A nanobody against a thioredoxin-like fold protein

The surface this nanobody covers is a largely hydrophobic patch of loops and helix, bordered by a beta strand with exposed backbone and a loop carrying an arginine. It belongs to a thioredoxin-like fold domain-containing protein from Eubacteriales, shown here as what may be a single domain. All structures and binding changes described here come from computational prediction, and none is measured at the bench.

Target sequence: MEIKLLGAKGCKVCQGLEQTLFDVLAELGVAAAVDKIDGVDDMVRYDVFALPGLVVNGQVKVSGRVPSKHEIAIWIKDASNAVG

Starting nanobody: EVQLVESGGGLVQAGGFLRLSCELRGSTFSDYTMAWFRQAPGKEREFVAGMGILALYAEFVKGRFTISRDNAKSTVYLQMSSLKPEDTAIYFCARRSSSGYSRSGGSGTYWGRGTQVTVSS

Numbering runs sequentially along each chain, without an antibody scheme. In the starting model, the target's Phe49 is surrounded by the binder's Thr33, Ala35, Phe37, Phe47, Leu56, Arg96 and Thr109, while CDR3 runs along the target from Lys61 to Arg65. Every substitution is in the binder, and each mutant is compared with the parent sequence, meaning the best design up to that point.

Ser98Thr alters a CDR3 serine that hydrogen bonds to the backbone of the target's Ser63 and leans on Arg65. Predicted binding is essentially unchanged, and the parent sequence stays. Threonine keeps the backbone pairing with Ser63 and hydrogen bonds to Arg65, so one small hydroxyl side chain seems able to stand in for another.

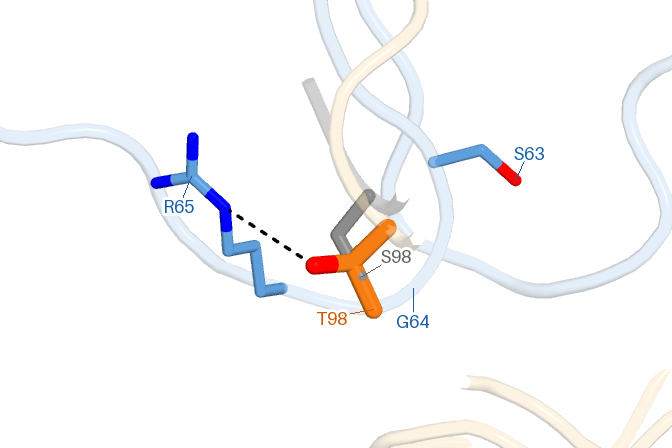
Ser98Thr beside the target's Ser63, Gly64 and Arg65, with the old side chain gray, the new one orange and target residues blue. The close-ups each come from a single predicted structure, whose polar contacts are dashed; the discussion ignores those that don't recur across predictions.

Asp31Gly/Met51Ala/Tyr57Gly/Glu59Thr replaces an aspartate salt-bridged to the target's Arg65, a methionine grazing Phe49 and Ala50, and a tyrosine and glutamate that respectively brush and rest on Val40. This is a much poorer predicted binder, with no reliable pose. Losing the salt bridge or destabilizing CDR2 could be responsible, but the effects cannot be separated.

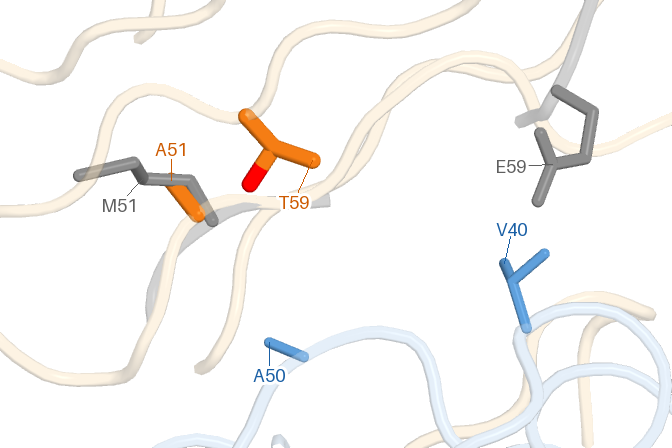
Met51Ala and Glu59Thr, overlaid on the parent pose, with the target's Val40 and Ala50.

Leu54Met changes a CDR2 leucine lying against the target's Leu51. Predicted binding stays about level, so leucine remains. Methionine reaches Cys11 instead, apparently trading one hydrophobic contact for another.

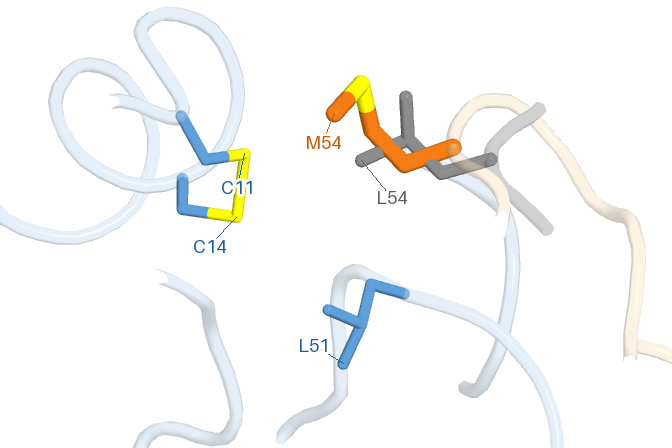
Leu54Met near the target's Cys11, Cys14 and Leu51.

Thr33Val acts on a CDR1 threonine that sits against the target's Phe49 and Ala50 and hydrogen bonds to the Ser63 backbone. Predicted binding is improved, and this mutant becomes the parent sequence. Valine keeps the packing but gives up the hydrogen bond, and the binder's Arg96 loses its salt bridge to the target's Asp47. A nonpolar side chain of the same shape probably suits this greasy spot well enough to outweigh both losses.

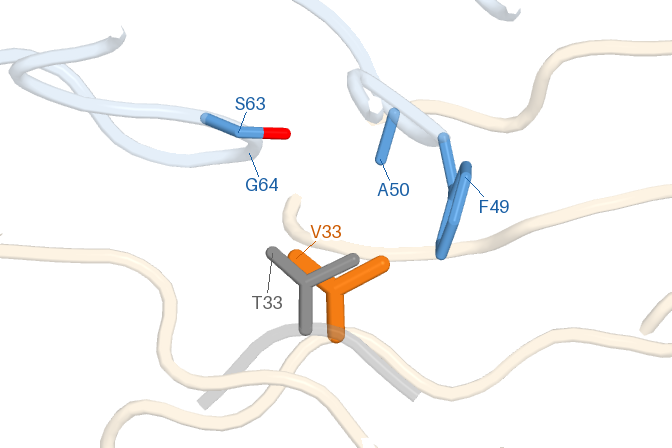
Thr33Val with the target's Phe49, Ala50, Ser63 and Gly64.

In Leu56Pro/Ser98Arg/Gly100Thr/Tyr101Phe, the leucine being replaced spans the target's Val40, Met43, Phe49, Ala50 and Leu51. The serine pairs with Ser63, and the glycine and tyrosine only skim Lys61 and Val60. Predicted binding is sharply reduced, and the complex cannot be modelled with confidence. Proline in place of so well-packed a leucine is one suspect, and a positive arginine beside the target's Arg65 is another.

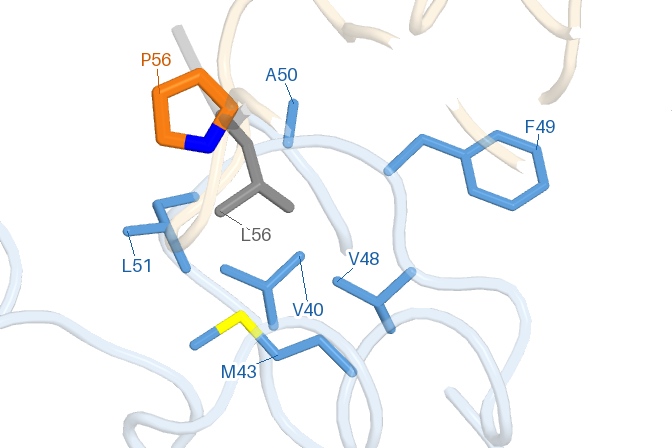
Leu56Pro, overlaid on the parent pose, among the target's Val40, Met43, Phe49, Ala50 and Leu51.

Thr109Ile replaces a CDR3 threonine at the fringe of the target's Phe49. The mutant is a comparable predicted binder and is not carried forward. Isoleucine does settle against Asp47 and Phe49, but the added contact brings no clear gain.

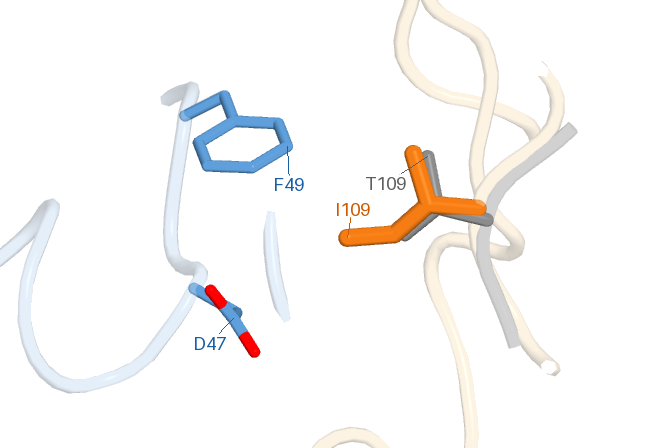
Thr109Ile next to the target's Asp47 and Phe49.

Gly50Leu adds a side chain where CDR2 passes lightly over the target's Phe49 and Ala50. Predicted binding is greatly reduced. No dependable pose emerges, which suggests that there is too little room here for leucine.

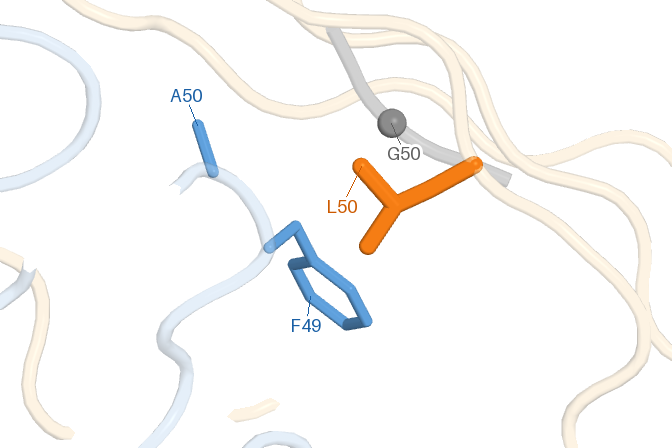
Gly50Leu facing the target's Phe49 and Ala50.

Gly100Tyr changes a CDR3 glycine in only glancing contact with the target's Lys61. The result is a better predicted binder and the new parent sequence. The tyrosine lies along the strand from Val60 to Ser63, pairs its backbone with Lys61, and hydrogen bonds to Ser63 and the Asp47 backbone. A flat ring with a polar tip seems to fill unused space and link the strand to the neighbouring loop.

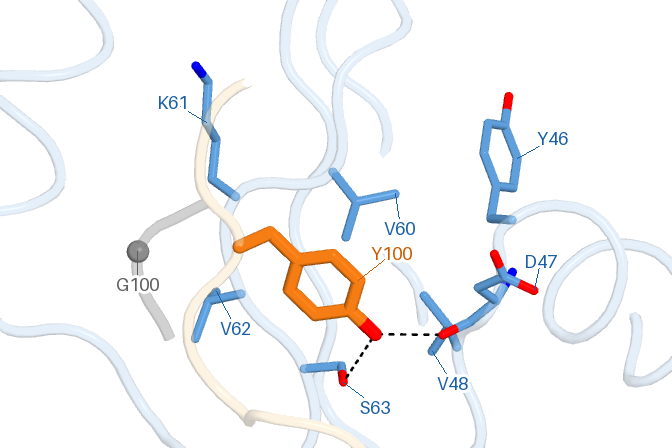
Gly100Tyr with the target's Asp47 and the strand from Val60 to Ser63.

Ser98Val removes a hydroxyl from a residue that now hydrogen bonds to the target's Arg65 as well as pairing with Ser63. Predicted binding is reduced, so serine stays. Valine keeps the backbone pairing and the packing on Arg65 but loses the hydrogen bond to it, and the binder's Leu54 slips off the target's Val13. Since the similarly shaped threonine was tolerated, the missing hydroxyl is the likely cause.

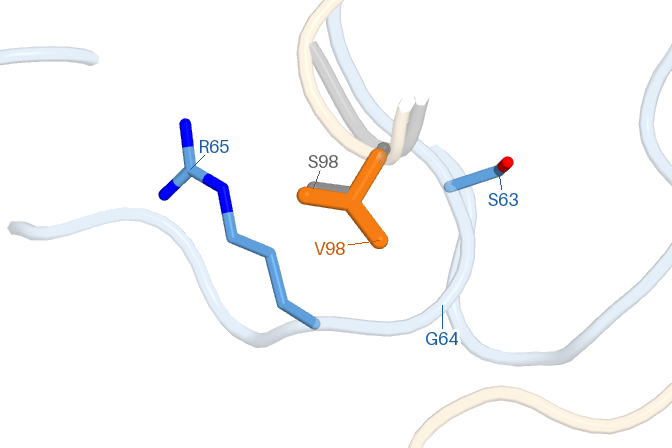
Ser98Val beside the target's Ser63, Gly64 and Arg65.

Val33Ile/Gly52Tyr/Ile53Arg/Ser99Trp involves the valine on the target's Phe49 and Ala50, a glycine close to Ala50 and Gly64, an isoleucine against Pro52 and Arg65, and a serine hydrogen bonded to Arg65. The mutant is a far poorer predicted binder and has no trustworthy pose. Every new side chain is larger, so crowding is plausible, though no single one can be blamed.

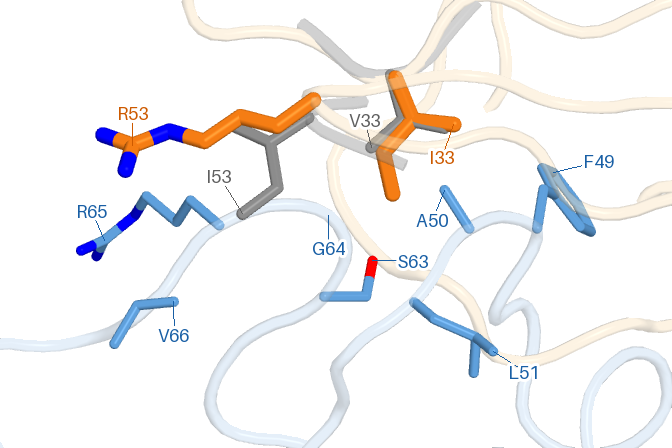
Ile53Arg and Val33Ile, overlaid on the parent pose, near the target's Phe49, Ala50, Gly64 and Arg65.

Tyr100Leu exchanges the ring that links the target's strand to Asp47 for an aliphatic side chain. Predicted binding is strongly reduced. Leucine retains only the packing on Val60 and the backbone bond to Lys61, so hydrophobic bulk alone appears no substitute for tyrosine's reach and hydroxyl.

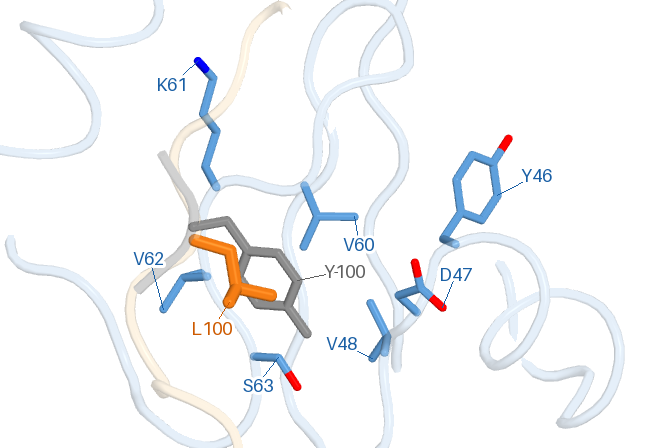
Tyr100Leu with the target's Asp47 and Val60 to Ser63.

Val33Thr/Leu54Met/Ser98Ala/Tyr100Gly alters the valine on the target's Phe49 and Ala50, the leucine on Val13 and Leu51, the serine bonded to Arg65 and the tyrosine along the strand. Predicted binding is again much reduced. Thr33 regains its bond to the Ser63 backbone, Arg96 recovers its salt bridge, and Met54 moves to the target's Cys11. However, Ala98 makes no hydrogen bond to Arg65, and Gly100 keeps only its backbone bond to Lys61. Undoing both earlier gains probably explains much of the drop.

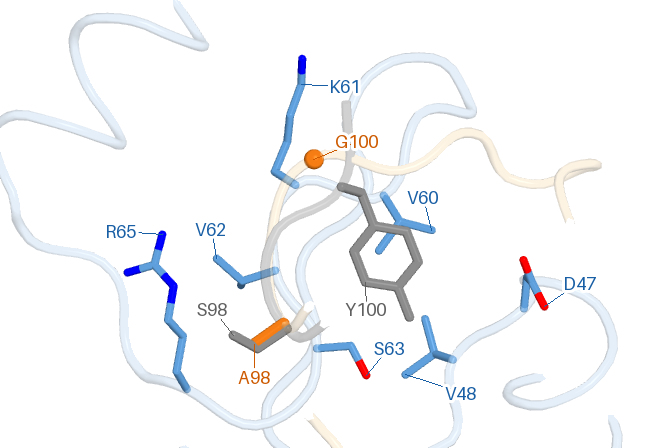
Tyr100Gly and Ser98Ala with the target's Asp47, Val60 to Ser63, and Arg65.

Gly50Phe puts an aromatic ring on the glycine that skirts the target's Phe49 and Ala50. This is a markedly poorer predicted binder, without a credible pose. As with leucine, the side chain probably occupies space that the target's loop needs.

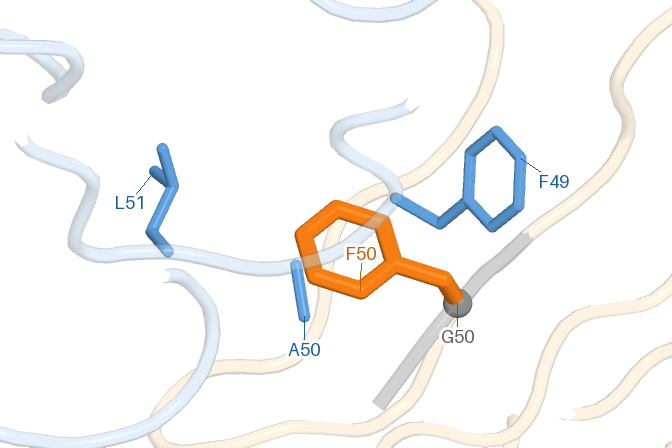
Gly50Phe, overlaid on the parent pose, against the target's Phe49, Ala50 and Leu51.

Gly50Val/Gly52Trp/Ile53Gln/Leu54Phe rewrites the CDR2 glycines near the target's Ala50, the isoleucine on Pro52 and Arg65, and the leucine on Val13 and Leu51. Predicted binding is severely reduced, leaving the pose uncertain. Filling position 50 may be enough to explain this, so little can be said about the other substitutions.

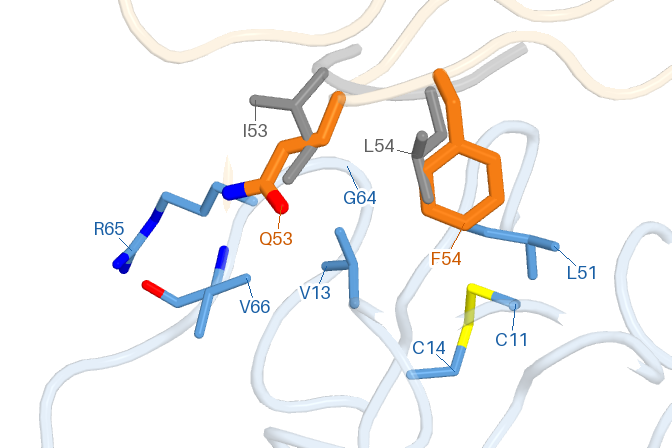
Leu54Phe and Ile53Gln, overlaid on the parent pose, near the target's Cys11, Val13, Leu51 and Arg65.

Tyr57Asn/Ser98Thr/Ser107Gly/Thr109Ile changes a tyrosine brushing the target's Val40, the serine bonded to Ser63 and Arg65, a serine with no lasting target contact, and the threonine at the edge of Phe49. Predicted binding is improved, and all four substitutions enter the parent sequence. Thr98 keeps the hydrogen bonds and adds packing on the target's Ser63 and Gly64, and Ile109 rests on Phe49, while Asn57 and Gly107 contribute little direct contact. Closer packing may help, but Ser98Thr and Thr109Ile were each neutral in earlier parents, so the credit belongs to the set.

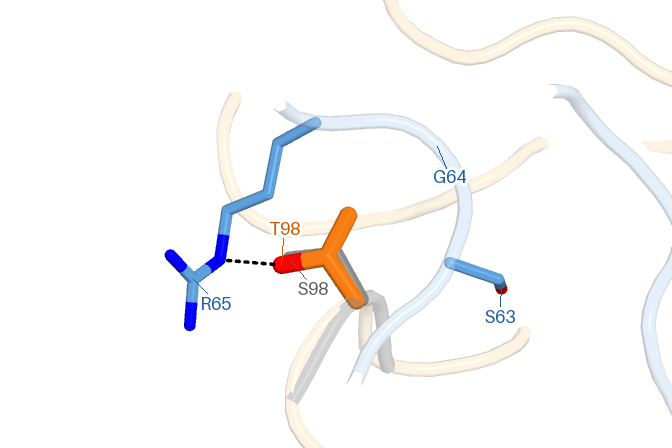
Ser98Thr against the target's Ser63, Gly64 and Arg65.

Val33Asp/Ile53Phe/Thr98Arg/Ile109Ala replaces the valine and isoleucine flanking the target's Phe49, the isoleucine on Pro52 and Arg65, and the threonine lying along Ser63 to Arg65. The mutant is a much poorer predicted binder, and no convincing complex forms in the model. Burying a charge at position 33 and placing arginine beside the target's Arg65 are both plausible costs.

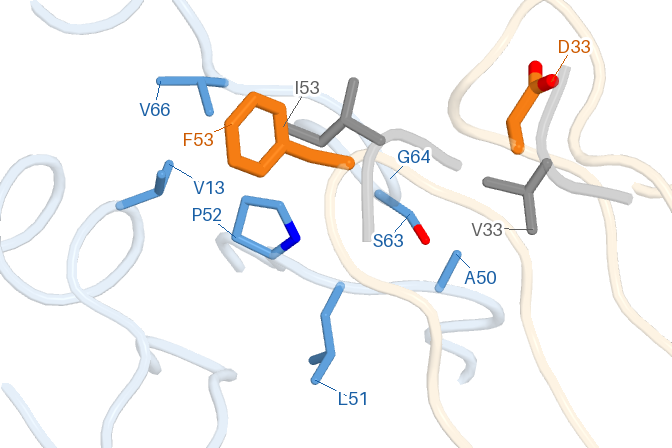
Ile53Phe and Val33Asp near the target's Ala50, Leu51, Pro52, Ser63 and Gly64.

Thr98Trp alone changes the threonine that pairs with the target's Ser63 and hydrogen bonds to Arg65. Predicted binding is heavily reduced. Tryptophan makes only faint contacts, and the binder's Tyr100 loses its hold on the target's Asp47 and its backbone bond to Lys61. The large ring seems to lever CDR3 away from the strand.

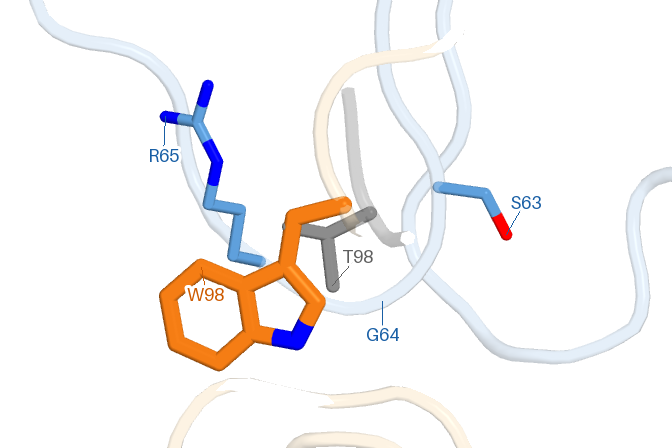
Thr98Trp beside the target's Ser63, Gly64 and Arg65.

Ala35Phe enlarges a CDR1 alanine that lies against the target's Phe49. This is a far poorer predicted binder. The new ring still touches Phe49, but the binder's Thr98 loses its packing on Ser63 and Gly64, and Tyr100 its packing on Asp47. Overfilling the pocket probably shifts the whole interface.

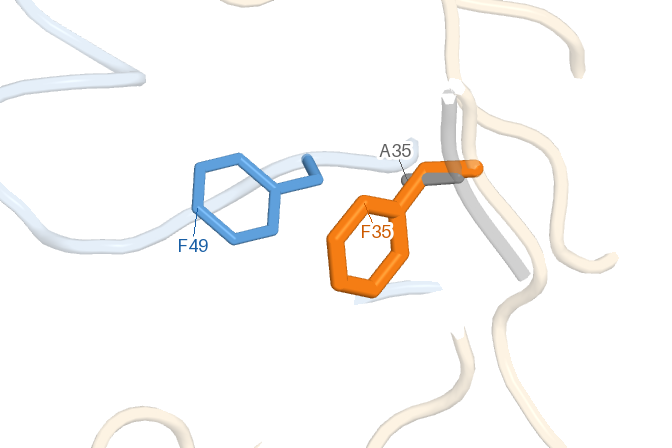
Ala35Phe against the target's Phe49.

The best design overall carries Thr33Val/Tyr57Asn/Ser98Thr/Gly100Tyr/Ser107Gly/Thr109Ile. It is a far better predicted binder than the starting nanobody, with a confidently modelled interface.

Final nanobody: EVQLVESGGGLVQAGGFLRLSCELRGSTFSDYVMAWFRQAPGKEREFVAGMGILALNAEFVKGRFTISRDNAKSTVYLQMSSLKPEDTAIYFCARRSTSYYSRSGGGGIYWGRGTQVTVSS

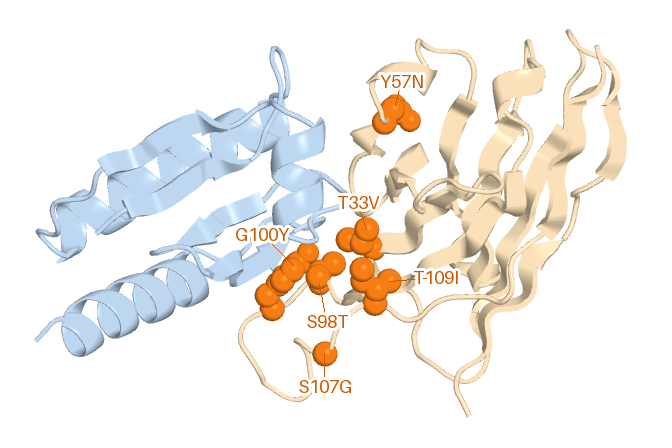
The final complex, with the target pale blue, the binder pale orange and side chains that differ from the start as orange spheres.

The predictions favor a snug, nonpolar pocket around the target's Phe49, lined by the binder's Val33, Ala35, Phe37, Phe47, Leu56 and Ile109, with glycine at position 50 leaving room. Aliphatic residues at 53, 54 and 56 cover the adjoining hydrophobic surface, and methionine is tolerated at 54. Along the target's strand, the models favor CDR3 backbone pairing, a small hydroxyl side chain at 98 to engage Arg65, and tyrosine at 100 to bridge to Asp47. They disfavor bulky residues at 35, 50 and 98, loss of the hydroxyl at 98, and leucine or glycine at 100. Charge at 33 and proline at 56 also look unpromising, although both were tested only alongside other substitutions.